The target is a DUSAM domain-containing protein from Polyangiaceae.

Target sequence: MARIDGPAYTGQISCNLDEVKDILVDLPPGGLRGARTDREGVDGVLGELAEVMPAHGNEAEIHGALYTRVVDATNHIDKLRIKERLLEKLLEVVRETRGKMVNNREDDIGAIAAKAEETARRQKKPELLALFEKTIRYRSEPARKALKTRKKNEQSTESIPPESNG

Starting binder sequence: MSREELELEQRRYERLARPVERGLRAAERRGDPSKNAREFYEAAQSMLANAQEQIQELRAERRRR

The predicted pose of the binder on its target:
């Protein structure tokens, strides 16, 4: 792949969790296994409850504490969703930046290998090939693997000898 | 978030705020003095405050983009 270039990231570079710090949990591995998630229609349910509970919740004999828990959870979930989206973006930016640097470092390593080979040939300095042996071999390794894969595929696609006469 | 994603989130909170406001007005008209009714009213007030806060924060973020 050619060198990667792109615009500088200019967005937020940190995520502040102070407003949710008292409710954060650190579950063990697999701690959300089997956990229920929001189903389609949940926003409509929250809206209906918001509309009817203040005037009719007592008539329905529902405890205020029960609805208060729903509201508190909703407010916290909303704040956590915003933090989660920011953290996802930051993770994406970090991963993309690292990937760009890795890709471009591969290109630079290849250029070093190519220059060492060129200089060794032009100036008749075979000792440079020995000094840069791993780098030169590293540069050629993808092509060597592709050749091995092509030869393997050709061997596996060679026809089985026909058994039709015998 | 993109400008479009920020707008979608803002609209989500605006849609939630409307039934909350209607519920608060309905409770005021009913005038139930019980502790339980007060808890429902205070919970609805909390939800509206949060939605309004999120709307303000989303508008501010859209302006920065």
């Amino acid at each position: 792949m050619a060198r990667i270039d792109g615009p500088a990231y200019t967005g937020q570079i940190s995520c502040n969790l102070d407003e949710v710090k008292d409710i954060l949990v650190d579950l063990p591995p697999g701690g959300l296994r089997g956990a229920r998630t929001d189903r389609e229609g949940v926003d409509g349910v929250l809206g209906e409850l918001a509309e009817v509970m203040p005037a009719h919740g007592n008539e329905a004999e529902i405890h205020g504490a029960l609805y208060t828990r729903v509201v508190d959870a909703t407010n916290h979930i909303d704040k956590l969703r915003i933090k989660e989206r920011l953290l996802e973006k930051l993770l994406e930016v970090v991963r993309e930046t690292r990937g760009k640097m890795v890709n471009n470092r591969e290109d630079d390593i290849g250029a070093i290998a190519a220059k060492a080979e060129e200089t060794a040939r032009r100036q008749k300095k075979p000792e440079l090939l020995a000094l840069f042996e791993k780098t030169i071999r590293y540069r050629s390794e993808p092509a060597r693997k592709a050749l091995k894969t092509r030869k393997k595929n050709e061997q596996s696609t060679e026809s089985i000898p026909p058994e039709s006469n015998g | 978030m993109s400008r479009e994603e920020l707008e979608l989130e803002q609209r989500r909170y605006e849609r939630l705020a409307r039934p909350v406001e209607r519920g608060l007005r309905a409770a005021e008209r009913r005038g139930d003095p019980s502790k339980n009714a007060r808890e429902f009213y205070e919970a609805a007030q909390s939800m509206l405050a949060n939605a309004q806060e999120q709307i303000q924060e989303l508008r501010a973020e859209r302006r920065r983009r």

All structures and binding effects described here are computed, and none has been measured.

## Design 1

The binder receives tyrosine in place of Glu39 and leucine in place of Asn50. Glu39 lies against target Gly64 and hydrogen-bonds to the backbone of target Ala65, while Asn50 rests on target Asn75. Predicted binding deteriorates relative to the starting binder, the first incumbent. No reliable complex emerges, though both replacements plausibly suit these polar contacts less well.

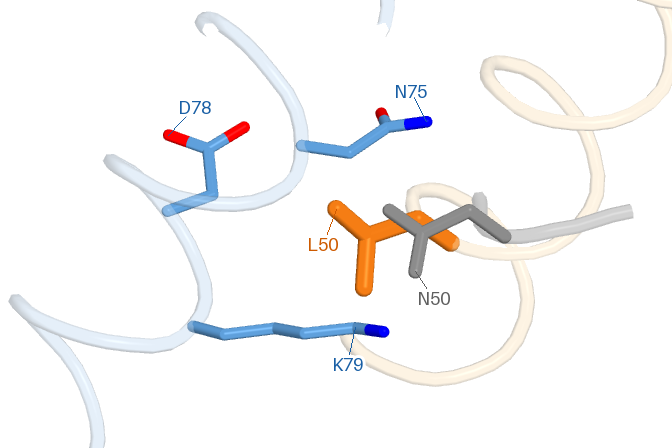
Leucine in place of Asn50 near target Asn75, Asp78 and Lys79, with the old side chain gray, the new one orange and target residues blue. Here and below, any dashes link polar atoms that lie close in one sampled model; the text counts only contacts that most of the models share.

## Design 2

This design puts tyrosine in place of Met1, glutamine of Arg30, proline of Glu39 and glutamate of Phe40. On the target, Met1 touches Arg85, Arg30 engages Ala55, His56 and Glu59, and Glu39 meets Gly64 and Ala65. Phe40 nestles among target residues from Met53 to Tyr67.

Against the incumbent, these replacements lower modelled affinity. The binding mode is uncertain, but proline may distort the second helix, and glutamate would bring charge into a closely packed site.

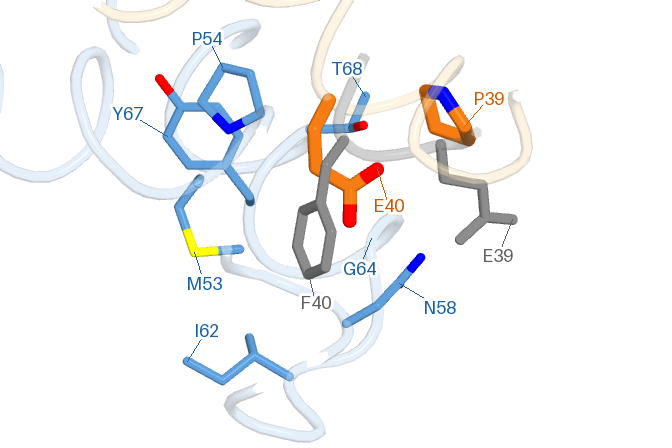
Glutamate in place of Phe40 and proline in place of Glu39, near target Met53, Ile62, Gly64 and Tyr67.

## Design 3

Valine stands in place of Glu9, glutamine of Arg12, leucine of Tyr13 and serine of Asn36. Glu9 and Arg12 form salt bridges with target Arg81 and Asp43, respectively, and Tyr13 leans on target Asp78. Asn36 hydrogen-bonds to target Asn58 and the backbone of target Ile62 and Gly64.

Adding these replacements should make binding much weaker. The binder cannot be placed reliably. Neither salt bridge can survive, and serine is probably too short to reach all of Asn36's partners.

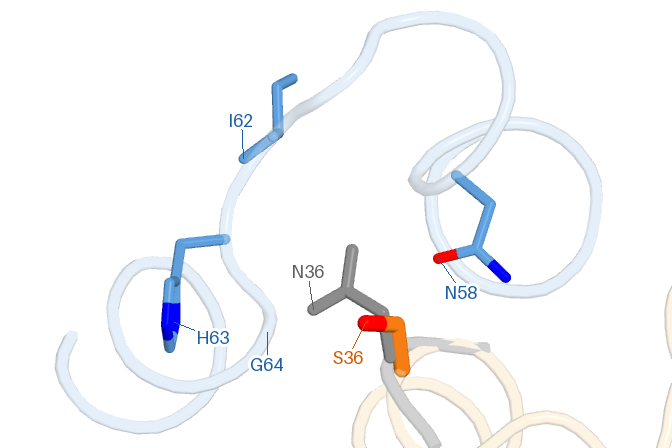
Serine in place of Asn36, beside target Asn58, Ile62, His63 and Gly64.

## Design 4

The binder takes leucine in place of Met1, which touches target Arg85, and glutamine in place of Arg30, which pairs with target Glu59 and hydrogen-bonds to target Ala55 and His56. This variant's affinity is estimated to be lower than the incumbent's, and its pose is unresolved. Losing the positive charge opposite Glu59 is a likely cause, although the leucine may contribute.

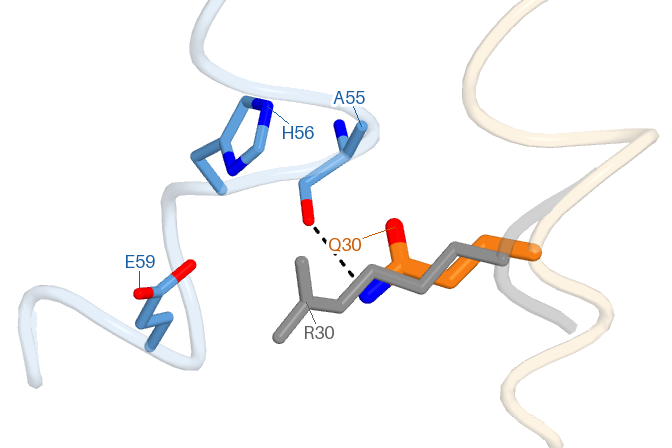
Glutamine in place of Arg30, near target Ala55, His56 and Glu59.

## Design 5

Here arginine is in place of Tyr13, leucine of Ala26, and histidine of both Ala43 and Met47. Tyr13 contacts target Asp78, Ala26 grazes target Ala55, Ala43 sits against target Tyr67 and Val71, and Met47 shares that valine.

Introducing these replacements sharply lowers predicted affinity, leaving no dependable structure. Two polar rings may fit poorly against the hydrophobic surface around Val71, especially where only an alanine stood.

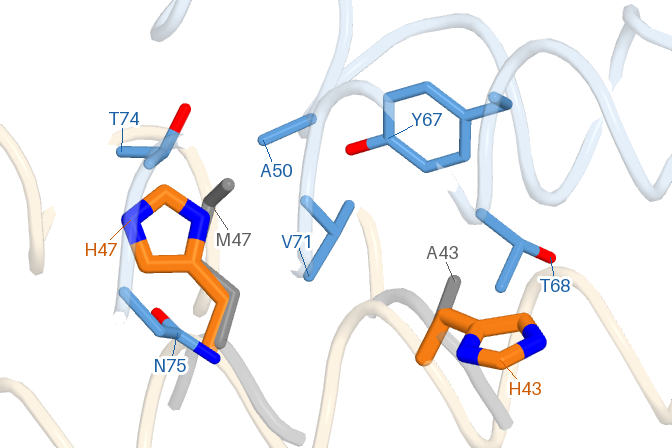
Histidines in place of Met47 and Ala43, facing target Ala50, Tyr67, Val71 and Thr74.

## Design 6

Aspartate goes in place of Glu9, asparagine of Arg22, isoleucine of Arg30 and leucine of Ala43. The first three original residues form salt bridges with target Arg81, Glu51 and Glu59, respectively, and Ala43 abuts target Tyr67 and Val71.

The computed consequence is greatly weakened binding. No convincing pose results, perhaps because two target glutamates lose their partners while leucine crowds a tight space.

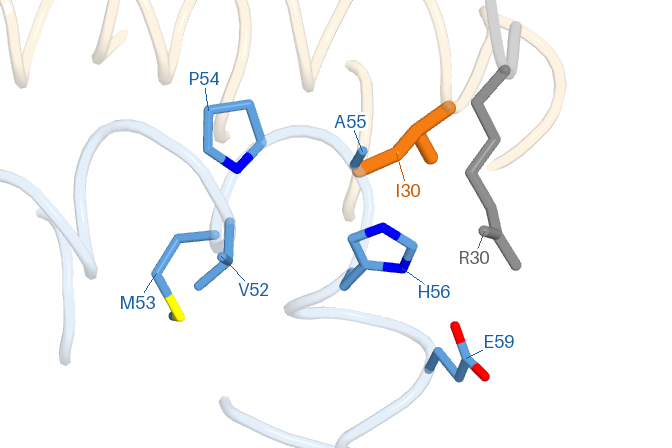
Isoleucine in place of Arg30, laid onto the earlier design's pose near target Ala55, His56 and Glu59.

## Design 7

The replacements are methionine in place of Leu16, lysine of Arg22, valine of Ala27 and glutamate of Asp32. In the same order, the original residues brush target Gly47, pair with target Glu51, rest on target Pro54 and hydrogen-bond to target Asn58.

Predicted binding deteriorates markedly, and the binder's placement is unclear. Each replacement preserves chemical character, so side-chain length and shape may matter here as well as charge.

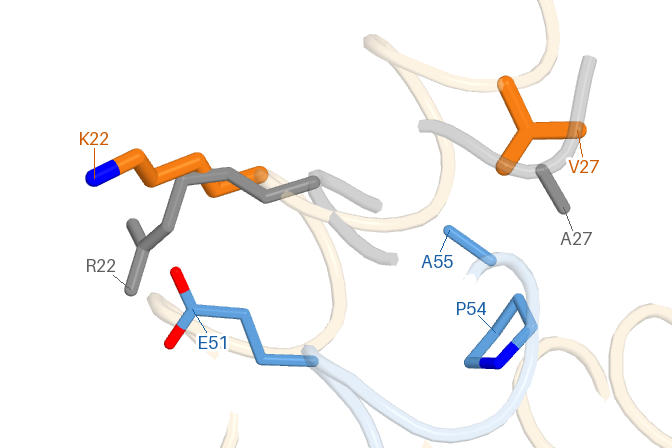
Valine in place of Ala27 and lysine in place of Arg22, near target Glu51, Pro54 and Ala55.

## Design 8

This design has histidine in place of both Phe40 and Glu57. Phe40 is surrounded by target Met53, Gly57, Asn58, Ile62, His63, Gly64 and Tyr67, whereas Glu57 has no persistent partner. With the incumbent as the baseline, the pair greatly raises predicted affinity, and both replacements are carried forward.

His40 keeps most of the packing and adds a hydrogen bond to the backbone of target Ile62. His57 reaches target Ile82, and binder Ala27, Glu39 and Ala43 gain contacts with target Ala55, Ala65 and Thr68, respectively. A compact ring that can hydrogen-bond seems suited to a pocket lined partly by backbone, but the two histidines' contributions cannot be separated.

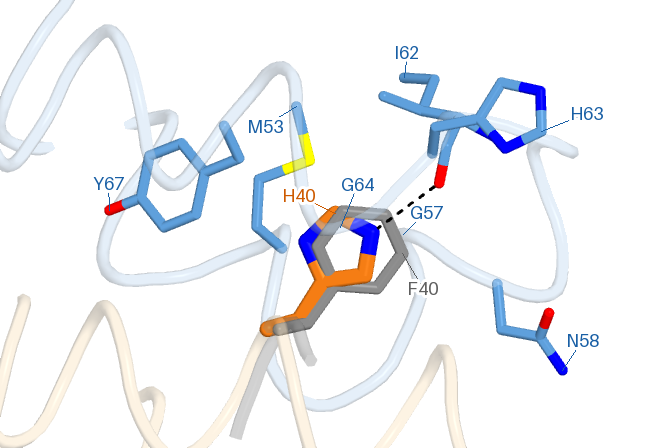
Histidine in place of Phe40, among target Met53, Gly57, Ile62, Gly64 and Tyr67.

## Design 9

The binder receives threonine in place of Ala26, tryptophan of Asn36, tyrosine of His40 and glutamate of Gln54. Ala26 skims target Ala55, Asn36 and His40 both bond to the backbone of target Ile62, and Gln54 contacts target Asp78 and Ile82.

These replacements should make binding far weaker than the new incumbent's. The complex is poorly defined. The larger rings may overfill the space beside the target loop, and glutamate could repel Asp78.

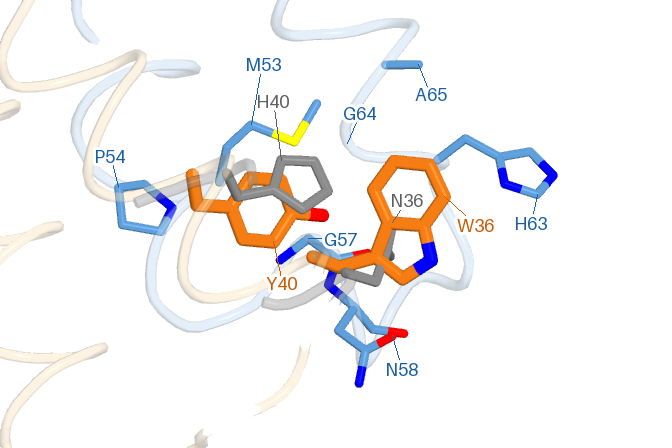
Tyrosine in place of His40 and tryptophan in place of Asn36, laid onto the earlier design's pose near target Met53, Asn58, His63 and Gly64.

## Design 10

Lysine stands in place of Tyr13, alanine of Leu16, asparagine of Ala37 and tyrosine of Ser46. Tyr13 and Ser46 hydrogen-bond to target Asp78 and Asn75, respectively. Leu16 lightly touches target Asp43, Leu46 and Gly47, and Ala37 does the same with target Pro54 and Asn58.

Affinity is estimated to be far below the incumbent's. Without a trustworthy pose, disrupted hydrogen bonds and crowding at binder positions 37 and 46 remain only possible causes.

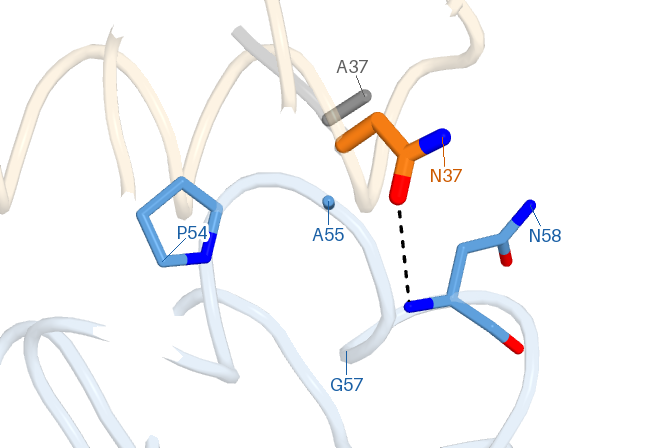
Asparagine in place of Ala37, near target Pro54, Ala55, Gly57 and Asn58.

## Design 11

This design puts threonine in place of Asp32, glycine of Ala37, and tyrosine of both Ala44 and Arg65. Asp32 hydrogen-bonds to target Asn58, both alanines lie just within reach of target Pro54, and Arg65 has no lasting contact.

Introducing these replacements substantially lowers modelled affinity, and no clear binding mode remains. Glycine may loosen the helix, while tyrosine may be too large for the gap between target Pro54 and Tyr67.

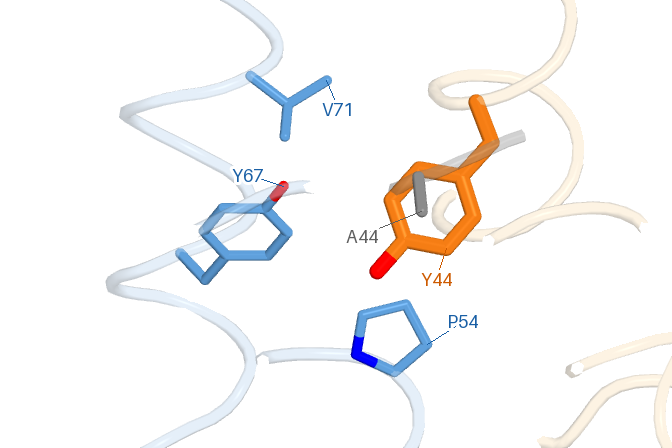
Tyrosine in place of Ala44, near target Pro54, Tyr67 and Val71.

## Design 12

Alanine goes in place of Glu9, serine of Arg30, asparagine of Asp32 and leucine of Ala44. The original residues meet target Arg81, Glu59, Asn58 and Pro54, respectively, the last only faintly.

The predicted consequence is much weaker binding, with no settled pose. Binder position 30 again loses its charge and position 44 again grows, either of which could be responsible.

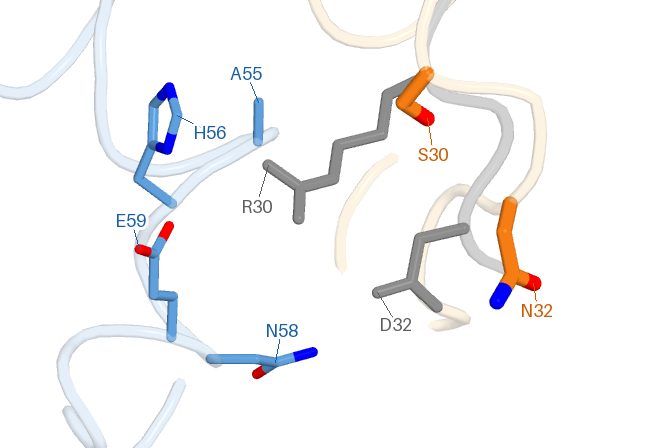
Serine in place of Arg30 and asparagine in place of Asp32, near target Ala55, His56, Asn58 and Glu59.

## Design 13

The binder takes aspartate in place of Glu9, which pairs with target Arg81, and glutamine in place of Asn36, which engages target Asn58, Ile62, His63 and Gly64. Computed binding deteriorates severely.

Asp9 retains the salt bridge. Gln36 still bonds to Asn58 and Gly64 but loses Ile62 and His63. Binder Met47 gains target Thr74, yet binder Glu39 no longer packs against target Ala65, nor His40 against target Ile62 and Tyr67. Glutamine's extra methylene probably unsettles this region, although it is not tested alone.

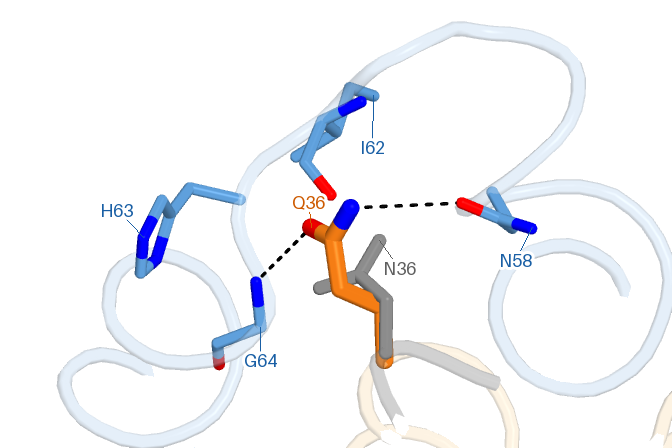
Glutamine in place of Asn36, beside target Asn58, Ile62, His63 and Gly64.

## Design 14

Here lysine is in place of Arg12, phenylalanine of Met47, aspartate of Leu58 and leucine of Arg62. Arg12 pairs with target Asp43, Met47 lies on target Leu46 and Val71, Leu58 grazes target Arg85, and Arg62 has no regular partner. Relative to the incumbent, these replacements greatly lower predicted affinity.

Lys12 keeps its salt bridge, Phe47 adds target Ala50 and Thr74, Asp58 pairs with Arg85, and Leu62 stays free. On the first helix, Glu9 loses its bridge to target Arg81, and Pro19 and Arg22 lose packing on target Gly47 and Glu51. These mixed changes do not readily explain so large a decline.

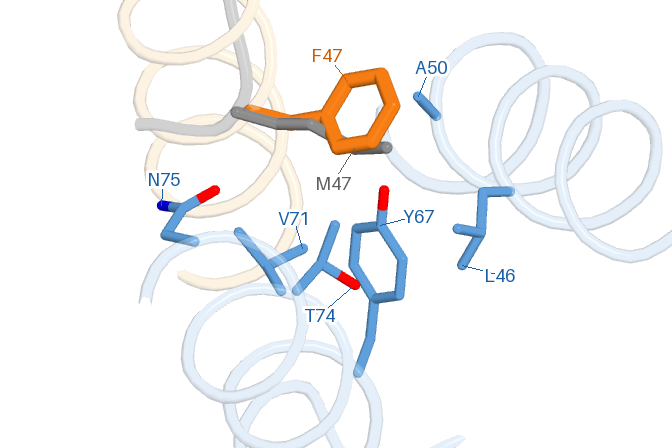
Phenylalanine in place of Met47, facing target Leu46, Ala50, Val71 and Thr74.

## Design 15

The replacements are alanine in place of both Pro19 and Val20, lysine of Arg30 and phenylalanine of Met47. On the target, Pro19 touches Gly47 and Glu51, Val20 touches Ala50, Arg30 engages Ala55, His56 and Glu59, and Met47 covers Leu46 and Val71. Adding these replacements should make binding tighter, and this design becomes the incumbent.

Phe47 again extends to target Ala50 and Thr74, while Ala20 retains only slight contact with Ala50. Ala19 stays on target Gly47, and Lys30 keeps Ala55 and Glu59 but not His56. Binder Ala44 settles onto target Pro54. The Glu9 salt bridge and Gln54's bond to target Asp78 disappear, as does a close approach between binder Arg12 and the like-charged target Arg81.

Removing proline may steady the first helix, and the smaller Ala20 may make room for the phenyl ring. That could explain the contrast with design 14, but no replacement is isolated.

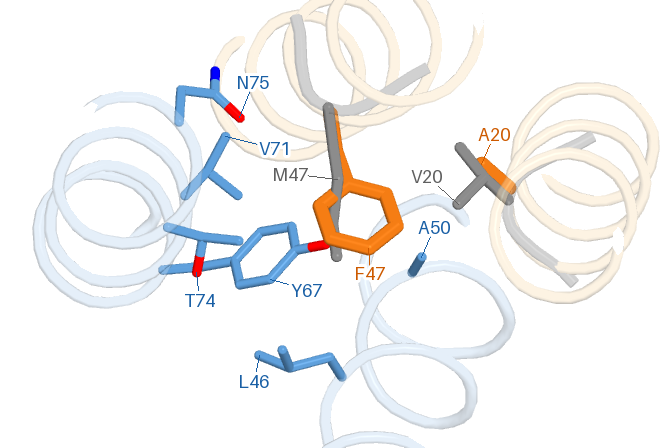
Phenylalanine in place of Met47 and alanine in place of Val20, near target Leu46, Ala50, Val71 and Thr74.

## Design 16

This design has leucine in place of Tyr13, valine of both Ala19 and Ala44, and histidine of Arg64. Tyr13 hydrogen-bonds to target Asp78, the alanines rest on target Gly47 and Pro54, and Arg64 just reaches target Gln12.

Its affinity is estimated to be much lower than the incumbent's, and its pose is indeterminate. Leucine cannot supply the hydrogen bond, and branched valines may fit these close helical contacts poorly.

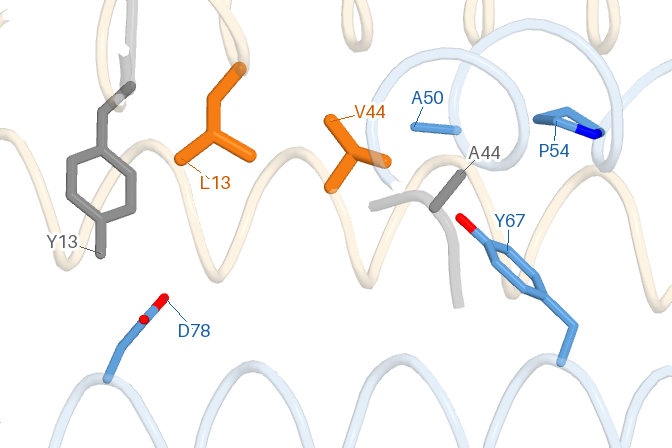
Valine in place of Ala44 and leucine in place of Tyr13, laid onto the earlier design's pose near target Ala50, Pro54, Tyr67 and Asp78.

## What the predictions favor

Design 15 is the best overall, with a confidently modelled interface and far stronger predicted binding than the starting binder. It carries Ala19, Ala20, Lys30, His40, Phe47 and His57.

Final binder sequence: MSREELELEQRRYERLARAAERGLRAAERKGDPSKNAREHYEAAQSFLANAQEQIQHLRAERRRR

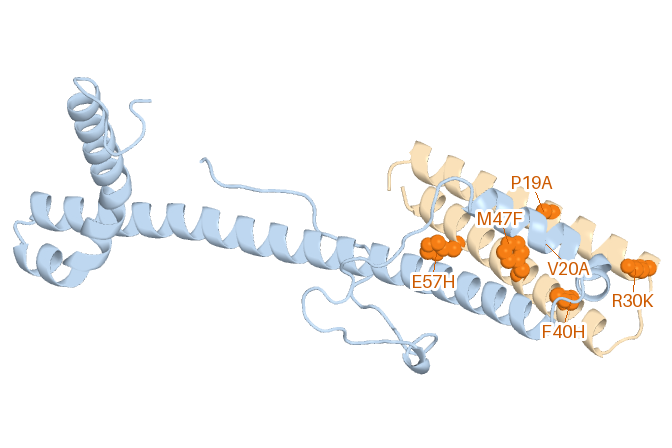
The final complex, with the target pale blue, the binder pale orange and side chains that differ from the start shown as orange spheres.

Because replacements always come in groups, preferences at single positions are inferences. The predictions favor precise hydrogen bonding around target Asn58 and Ile62 to Gly64, supplied by binder Asp32, Ser34, Asn36 and His40. They favor binder Phe47 on the patch formed by target Leu46, Ala50, Val71 and Thr74, at least alongside Ala19 and Ala20, and binder His57 against target Ile82.

Positive side chains at binder positions 12, 22 and 30 complement target Asp43, Glu51 and Glu59, whereas the bridge to target Arg81 appears dispensable. Binder Tyr13, Ser46 and Asn50 provide polar partners for target Asn75 and Asp78.

The predictions argue against enlarging the alanines at binder positions 27, 37, 43 and 44, neutralizing position 30, changing the length of Asn36, or placing glutamate or tyrosine at position 40.